The site on this HTH ArsR-type domain-containing protein from Methanobacterium posed a problem of mixed chemistry. Aromatic side chains lay among acidic, basic and amide groups on helices and neighboring strands, so a binder had to cover nonpolar surface while satisfying the polar groups around it. The binder was a nanobody, numbered sequentially rather than by an antibody scheme. All structures and binding effects were evaluated in silico, not measured.

Target sequence: MLTEFFRNYPRIRVIDLLLSHPYTEYSKKDIAECADIARGTLYEFFDELNKYKLIKPTRKIGNTQLYSIDMDSLAVKALNAFQNILAATGIGEEVEVHGEVEDIDGLFNDIDKIFEDEMGSR

Starting nanobody: QVQLQESGGGLVQAGGSLRLSCVASGRIDDSHDDVWFRQAPGKERKFVAAIEGDDIDYAESVKGRFTISRDNAKNTVHLQMNSLKPEDTAVYYCHSGRGYLNRFYWGKGTQVTVSS

Co-folded model of the target and the binder:
Amino acid sequence: MLTEFFRNYPRIRVIDLLLSHPYTEYSKKDIAECADIARGTLYEFFDELNKYKLIKPTRKIGNTQLYSIDMDSLAVKALNAFQNILAATGIGEEVEVHGEVEDIDGLFNDIDKIFEDEMGSR
Amino acid sequence: QVQLQESGGGLVQAGGSLRLSCVASGRIDDSHDDVWFRQAPGKERKFVAAIEGDDIDYAESVKGRFTISRDNAKNTVHLQMNSLKPEDTAVYYCHSGRGYLNRFYWGKGTQVTVSS
């Protein structure tokens, strides 16, 4: 788990929550409650979660915007791969090379696609 | 885009009241949250109060003294500050988050000074 390596800092607790529940949609209130952090603390760094594309808006219920982890972002894919490597290494287990290699190759392909899209928009 | 303008700051004696307003202009989406932050000299910007949808939250230090409210017809968010204390002295900023394109907007801030 990311909190074991990076300590129980509020932003790490939130990232760990989101990675562990990739299909759950949250209000900001829900994120703070489920990650067991003060709500004011979340408001102070929530913009960074959006800035680095760790989280995305999904749908609205009433006047409340919901969010989920952005599974399509390169930052999330890299974090997920890193967490899996830490988990395997921490229990003395060899990292699944083919699985981890395929994930890494997927990240590079996504990076190349983003770069081509920006260059091709000319 | 969206521009935020705070008003209502000033100098007030302890125990007094001020009402801050934050007027948003430009394109305002239906789903957004509005937050008040404050920053005392030499300190980090800190959370004060928020509206997320219909849900309202306050920093513990201002609970019972401050009230956040929203007037959607005027694209305005208010912070009613009662029973002001010298430790409430700060620059107050409004912040509006929008889900679309991960855009977040800050006002330029309004000074609140509470004298003893």
């Amino acid at each position: 788990m990311l909190t074991e390596f990076f300590r129980n800092y509020p932003r790490i607790r939130v990232i760990d929550l989101l990675l562990s529940h990739p299909y759950t949609e949250y209000s900001k209130k829900d994120i703070a409650e489920c990650a067991d952090i003060a709500r004011g603390t979340l408001y102070e760094f929530f913009d960074e979660l959006n800035k680095y594309k760790l989280i995305k808006p999904t749908r609205k219920i009433g006047n409340t915007q919901l969010y989920s982890i952005d599974m399509d972002s390169l930052a999330v894919k890299a974090l997920n791969a890193f967490q899996n490597i830490l988990a395997a290494t921490g229990i003395g287990e060899e990292v699944e090379v083919h699985g981890e290699v395929e994930d890494i190759d997927g990240l590079f392909n996504d990076i190349d696609k983003i770069f081509e899209d920006e260059m091709g928009s000319r | 885009q969206v521009q935020l303008q705070e008003s209502g700051g000033g100098l007030v004696q302890a125990g007094g009241s001020l009402r801050l307003s934050c007027v948003a202009s430009g394109r305002i989406d239906d789903s957004h949250d509005d937050v008040w932050f404050r920053q005392a000299p030499g300190k980090e910007r800190k959370f004060v109060a928020a509206i997320e949808g219909d849900d309202i939250d306050y920093a513990e230090s201002v609970k019972g003294r401050f009230t956040i409210s929203r007037d959607n017809a005027k694209n305005t968010v208010h912070l009613q500050m009662n029973s002001l204390k010298p430790e409430d002295t700060a620059v107050y900023y409004c912040h509006s988050g929008r889900g679309y394109l991960n855009r977040f907007y800050w006002g330029k801030g309004t000074q609140v000074t509470v004298s003893s």

In the starting model, the binder's framework residues Phe37 and Phe47 rested on target Tyr43 and Glu44. Acidic CDR1 and CDR2 residues paired with target Lys28, Lys29, Arg39 and Lys60, while CDR3 met target Phe46, Asp47 and Asn50. This design was the first reference, the running best from which each mutant was made and against which it was compared.

## Mutant 1

S31D/G99R underperformed in silico. In the reference, binder Ser31 hydrogen-bonded to target Gln65, and binder Gly99 only grazed target Pro57. The mutant could not be placed reliably, so the effect of the two new charges was unclear.

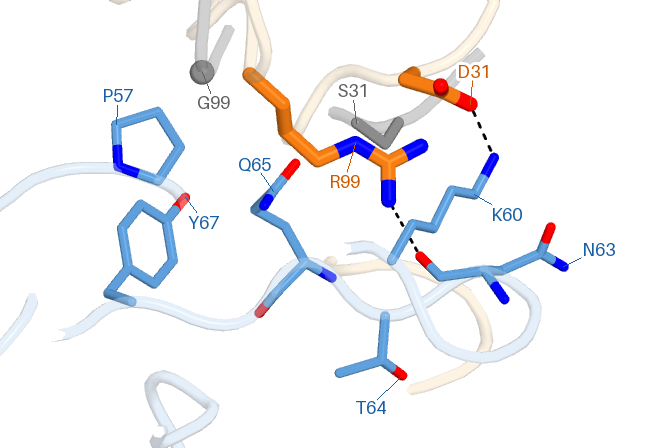
S31D/G99R near target Pro57 and Gln65, with old side chains in gray, new ones in orange and target residues in blue. In every panel, a dashed line is a polar contact in that particular model; some don't hold up in repeat predictions, and the text doesn't count them.

## Mutant 2

S31D/N102L/F104H ranked lower. Besides repeating the CDR1 substitution, it replaced binder Asn102, which lay against target Asn50, and binder Phe104, which covered target Phe46, Asp47 and Asn50. No dependable binding mode emerged to explain the decline.

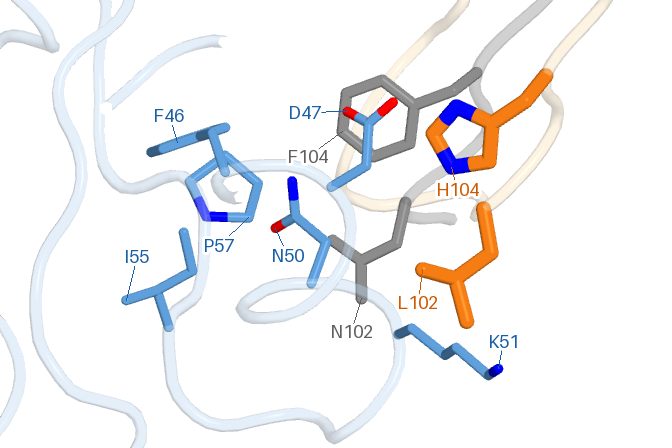
N102L/F104H beside target Phe46, Asp47 and Asn50.

## Mutant 3

G99H/N102R/F104Y outperformed the reference in silico by a wide margin and replaced it. Where glycine had offered almost nothing, binder His99 packed against target Phe46 and Tyr67, and its backbone hydrogen-bonded to target Asn50. Binder Arg102 reached further than asparagine, bonding to target Asn50 and the Ile55 backbone and forming a salt bridge with target Asp70. Binder Tyr104 gave up target Phe46 but added another hydrogen bond to Asn50.

These larger, polar side chains probably suited a patch needing both cover and hydrogen-bond partners, though none was tested alone. The pose also shifted, breaking the salt bridge from binder Asp30 to target Lys60 and bringing binder Asp33 near the like charge of target Asp47.

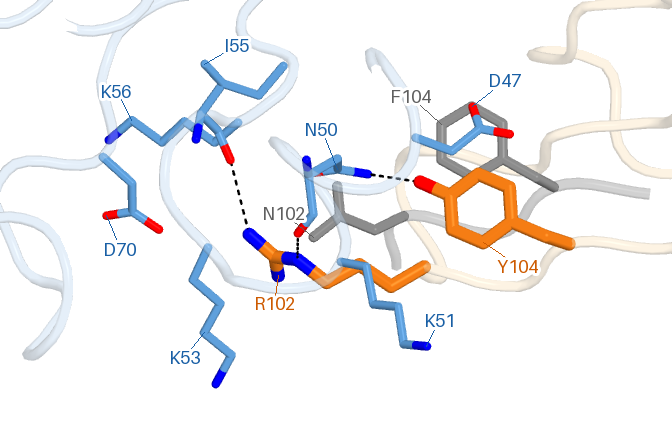
N102R/F104Y with target Asp47, Asn50, Ile55 and Asp70.

## Mutant 4

Predicted binding was sharply reduced by D57F/R102N, and the pose became uncertain. Binder Asp57 had paired with target Arg39 and hydrogen-bonded to target Tyr43, which phenylalanine could not do. At binder position 102, asparagine lacked the length and charge to bridge to target Asp70.

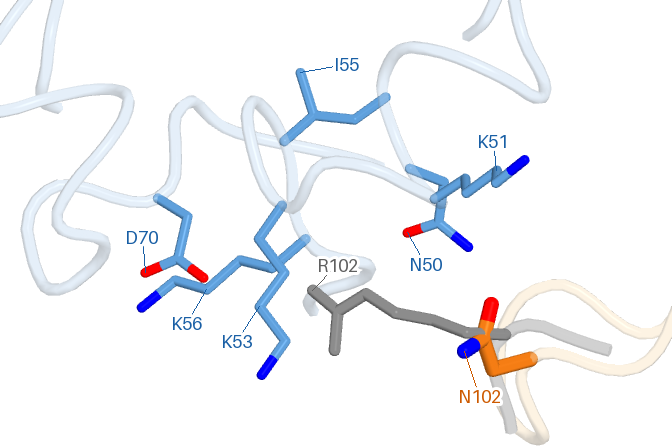
R102N near target Asn50, Lys53 and Asp70.

## Mutant 5

E52D/D54T/D57V left predicted binding essentially unchanged and was not retained. Binder Asp52 kept the salt bridge to target Lys28, while its hydrogen bond moved from target Tyr67 to Tyr43. Binder Thr54 still touched target Asn63 but lost the hydrogen bond. Binder Val57 preserved packing on target Arg39 and Tyr43, and binder Asp55 took over the salt bridge to Arg39, suggesting that position 57 did not need a charge.

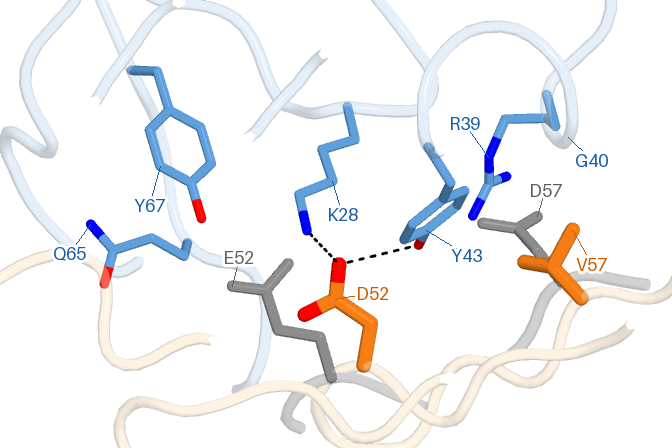
E52D/D57V with target Lys28, Arg39, Tyr43 and Tyr67.

## Mutant 6

D54L/D55S/D57W ranked far lower and gave no trustworthy pose. It removed three binder carboxylates, including the hydrogen-bond partner of target Asn63 and both that had paired with target Arg39. Lost charge or the bulk of tryptophan may have been responsible.

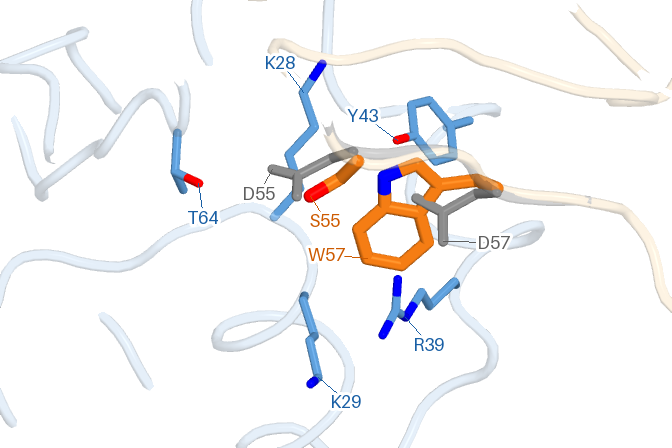
D55S/D57W laid onto the reference pose near target Lys29, Arg39 and Tyr43.

## Mutant 7

D33N/E52S/D57A was computed to be highly unfavorable. Binder Asp33 and Glu52 had both paired with target Lys28, and binder Asp57 with target Arg39. Neutralizing all three plausibly left this basic patch uncompensated, although the model was too uncertain to show it.

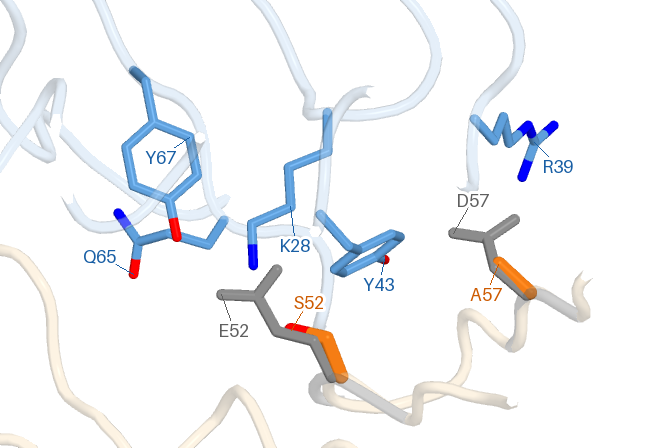
E52S/D57A superimposed on the reference pose beside target Lys28, Arg39 and Tyr43.

## Mutant 8

D33P/E52D/D57V improved predicted binding and became the reference. Binder Pro33 traded a salt bridge with target Lys28 for packing on Tyr43, and removed the charge near target Asp47. Binder Asp52 bridged target Lys28 and Arg39 and hydrogen-bonded to Tyr43, against which binder Val57 also packed. In CDR1, Asp30 regained target Lys60 and His32 bonded to target Asp47. The comparison with mutant 5 pointed to the proline, but this mutant also differed in keeping binder Asp54.

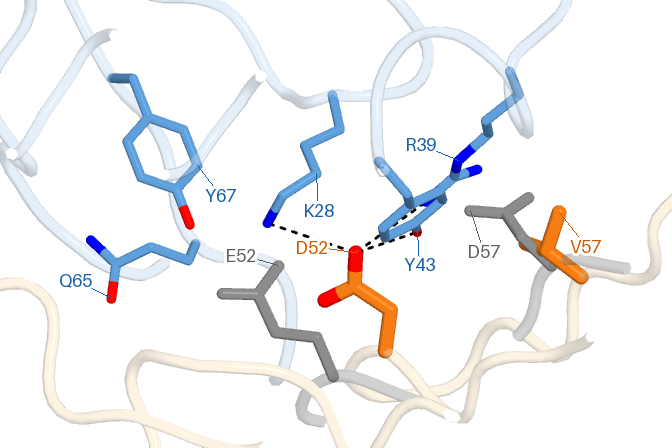
E52D/D57V among target Lys28, Arg39 and Tyr43.

## Mutant 9

V57Q/R102Y/Y104R was expected to be a much weaker binder. It altered the binder's valine on target Arg39 and Tyr43, its arginine paired with target Asp70, and its tyrosine bonded to target Asn50. Without a credible pose, these effects could not be separated.

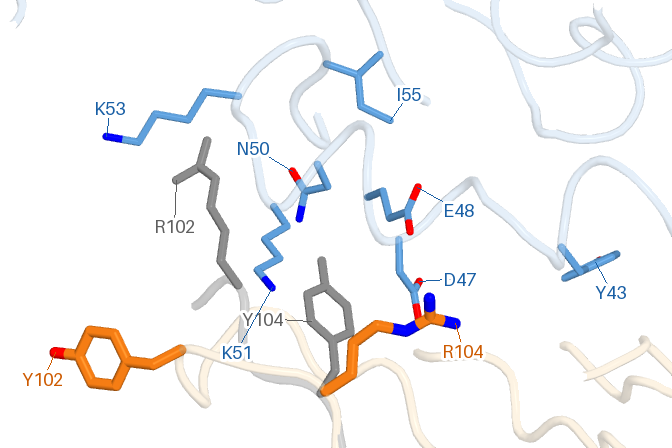
R102Y/Y104R placed on the reference pose near target Asp47, Asn50 and Lys51.

## Mutant 10

P33D/H99N/R102Y underperformed badly in silico. Binder Asp33 recovered target Lys28 at the expense of packing on Tyr43. Binder Asn99 hydrogen-bonded to target Asn50 and Tyr67 but no longer covered Phe46 or Pro57, and binder Tyr102 merely rested on Asn50. Several CDR1 contacts also disappeared. The new polar bonds apparently did not offset these losses.

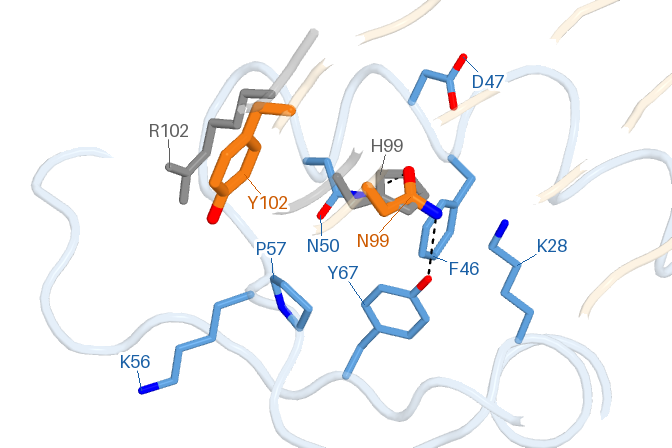
H99N/R102Y with target Phe46, Asn50, Pro57 and Tyr67.

## Mutant 11

With P33D/A50W, predicted binding fell steeply and no reliable complex was obtained. Binder Pro33 and Ala50 had both packed on target Tyr43. Tryptophan may have crowded that ring, but the returning aspartate could also have contributed.

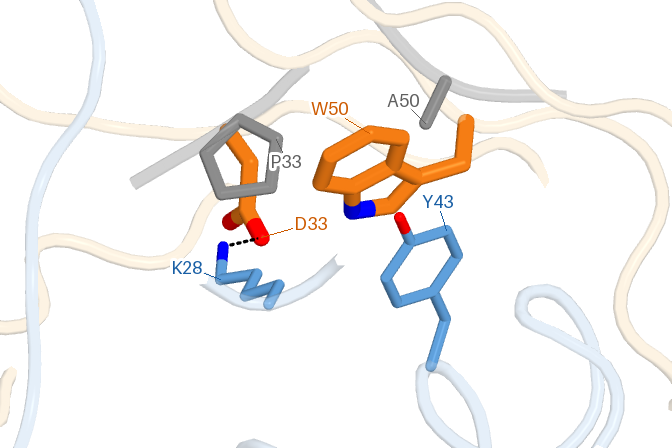
P33D/A50W next to target Lys28 and Tyr43.

## Mutant 12

R98Y/H99G/R102N ranked well below the reference. Binder Tyr98 only brushed the target, replacing an arginine with no stable contact. Binder Gly99 lost the histidine's hold on target Phe46, Pro57 and Tyr67, and binder Asn102 kept only a hydrogen bond to target Asn50. Shortening these two side chains probably left too little of CDR3 engaged.

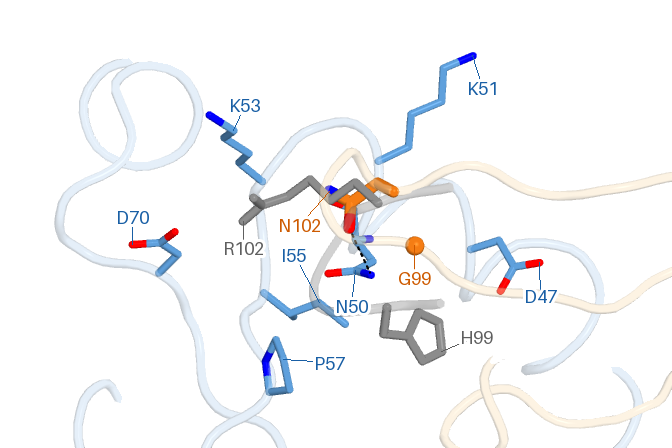
H99G/R102N near target Asn50, Pro57 and Asp70.

## Mutant 13

D52K/G53L/D54Y was strongly unfavorable by computation, with an unresolved pose. Lysine replaced the binder aspartate paired with target Lys28 and Arg39, making repulsion likely. The other substitutions added bulk near target Asn63 and removed the carboxylate bonded to it.

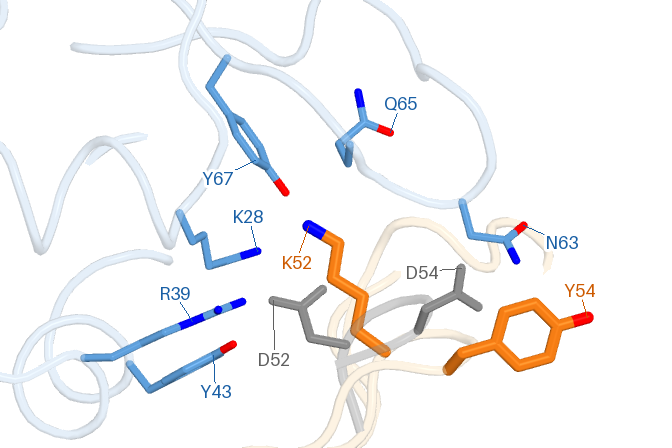
D52K/D54Y overlaid on the reference pose by target Lys28, Arg39 and Asn63.

## Mutant 14

H99G/Y104H greatly reduced predicted binding. Binder Gly99 scarcely reached target Asn50 and Pro57, leaving Phe46 and Tyr67 without the histidine ring. Binder His104 stayed on target Asp47 but lost the hydrogen bond to Asn50. Keeping binder Arg102 was thus not enough to offset both substitutions.

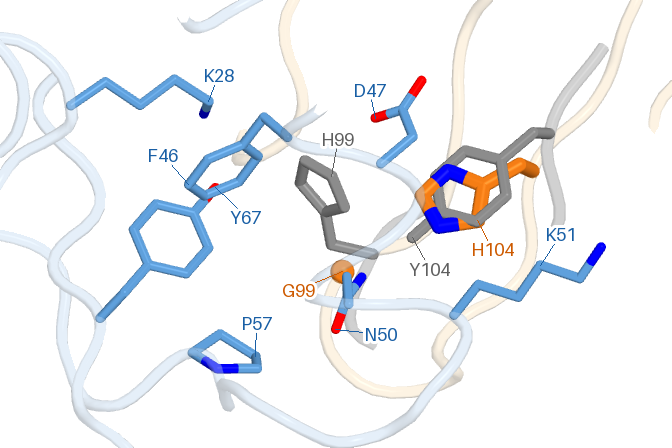
H99G/Y104H with target Phe46, Asp47, Asn50 and Tyr67.

## Mutant 15

G97S/R103E ranked higher and was adopted as the reference. Binder Ser97 supplied a hydroxyl to target Asp47, where glycine had made no lasting contact. Binder His99 also bonded to Asp47, and binder Val35 settled on target Tyr43, although several CDR1 contacts were lost. The added donors around the carboxylate offered a plausible explanation. Neither residue at binder position 103 steadily touched the target, but an indirect effect of the charge reversal was not excluded.

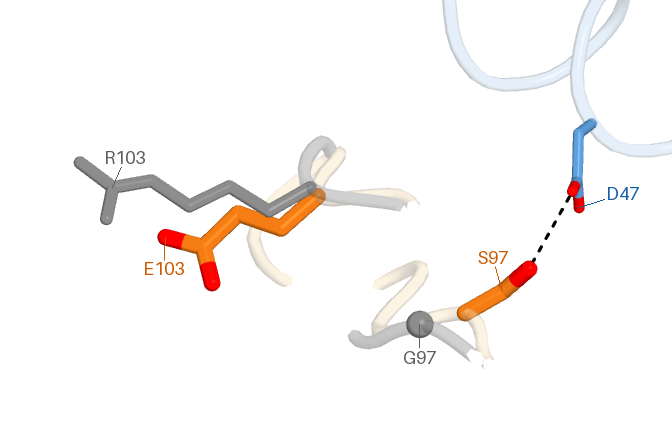
G97S/R103E and target Asp47.

## Mutant 16

P33Q/G53V/R102W was predicted to bind far more weakly. Binder Gln33 gained contacts with target Lys28 and Tyr43, and binder Val53 with target Asn63. Binder Trp102, however, engaged only target Asn50, whereas arginine had also lain along Lys51 and Lys53. Binder His99 and Tyr100 lost contacts with target Pro57 and Thr58, respectively, so a loosened CDR3 may have outweighed the gains.

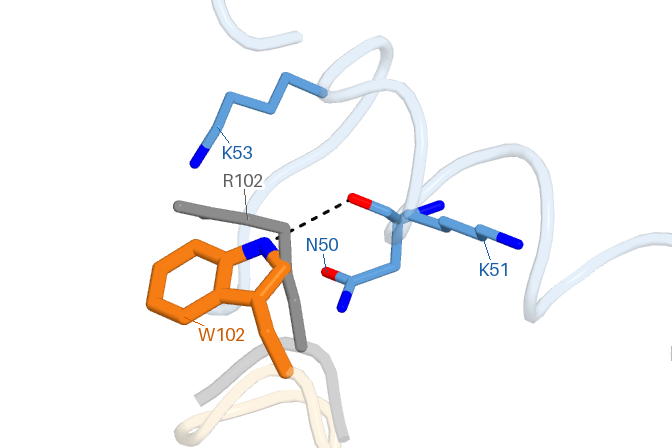
R102W beside target Asn50, Lys51 and Lys53.

## Mutant 17

H99A/Y100R underperformed the reference in silico. Binder Ala99 retained the backbone hydrogen bond to target Asn50 but none of the ring's contacts. Binder Arg100 still bonded to the target Thr58 backbone, yet lost the tyrosine's packing on Pro57 and hydrogen bond to Gln65. The two rings therefore seemed to contribute more than these backbone bonds could supply alone.

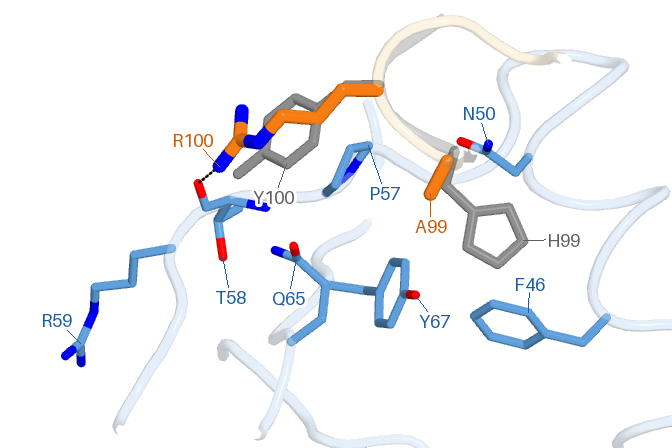
H99A/Y100R with target Phe46, Pro57, Thr58, Gln65 and Tyr67.

## What the predictions favored

Mutant 15 was the best design, carrying D33P/E52D/D57V/G97S/G99H/N102R/R103E/F104Y. It ranked far above the starting nanobody and had a confidently modelled interface.

Final nanobody: QVQLQESGGGLVQAGGSLRLSCVASGRIDDSHPDVWFRQAPGKERKFVAAIDGDDIVYAESVKGRFTISRDNAKNTVHLQMNSLKPEDTAVYYCHSSRHYLREYYWGKGTQVTVSS

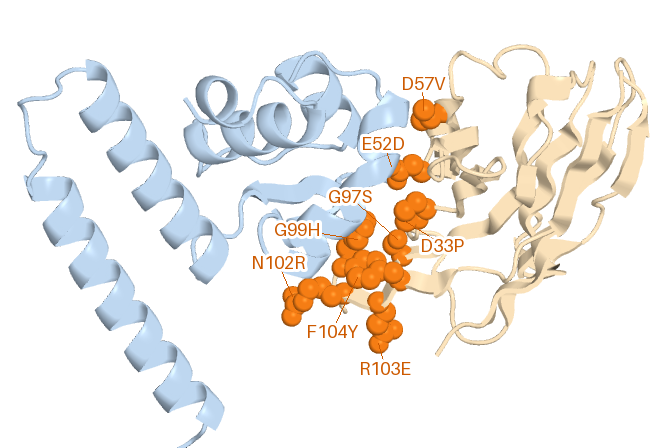
The final complex, with the target in pale blue, the binder in pale orange and side chains differing from the start as orange spheres.

The predictions favored nonpolar cover for target Tyr43, from binder Val35, Phe37, Phe47, Ala50 and Val57, together with a neutral proline at binder position 33. Beside this patch, target Lys28 and Arg39 were matched by binder Asp52 and Asp55, and target Asn63 by binder Asp54.

In CDR3, they favored side chains that both packed and donated hydrogen bonds. Binder His99 covered target Phe46, Pro57 and Tyr67 and joined binder His95 and Ser97 around target Asp47. Binder Tyr100 engaged target Pro57, Thr58 and Gln65, while binder Tyr104 and the long Arg102 lay against target Asn50 and Lys51.

Because substitutions were always combined, the warnings were also inferences. The predictions argued against stripping or reversing the negative charge of CDR2, placing large aromatics at binder positions 50, 57 or 102, and shortening His99 or Arg102.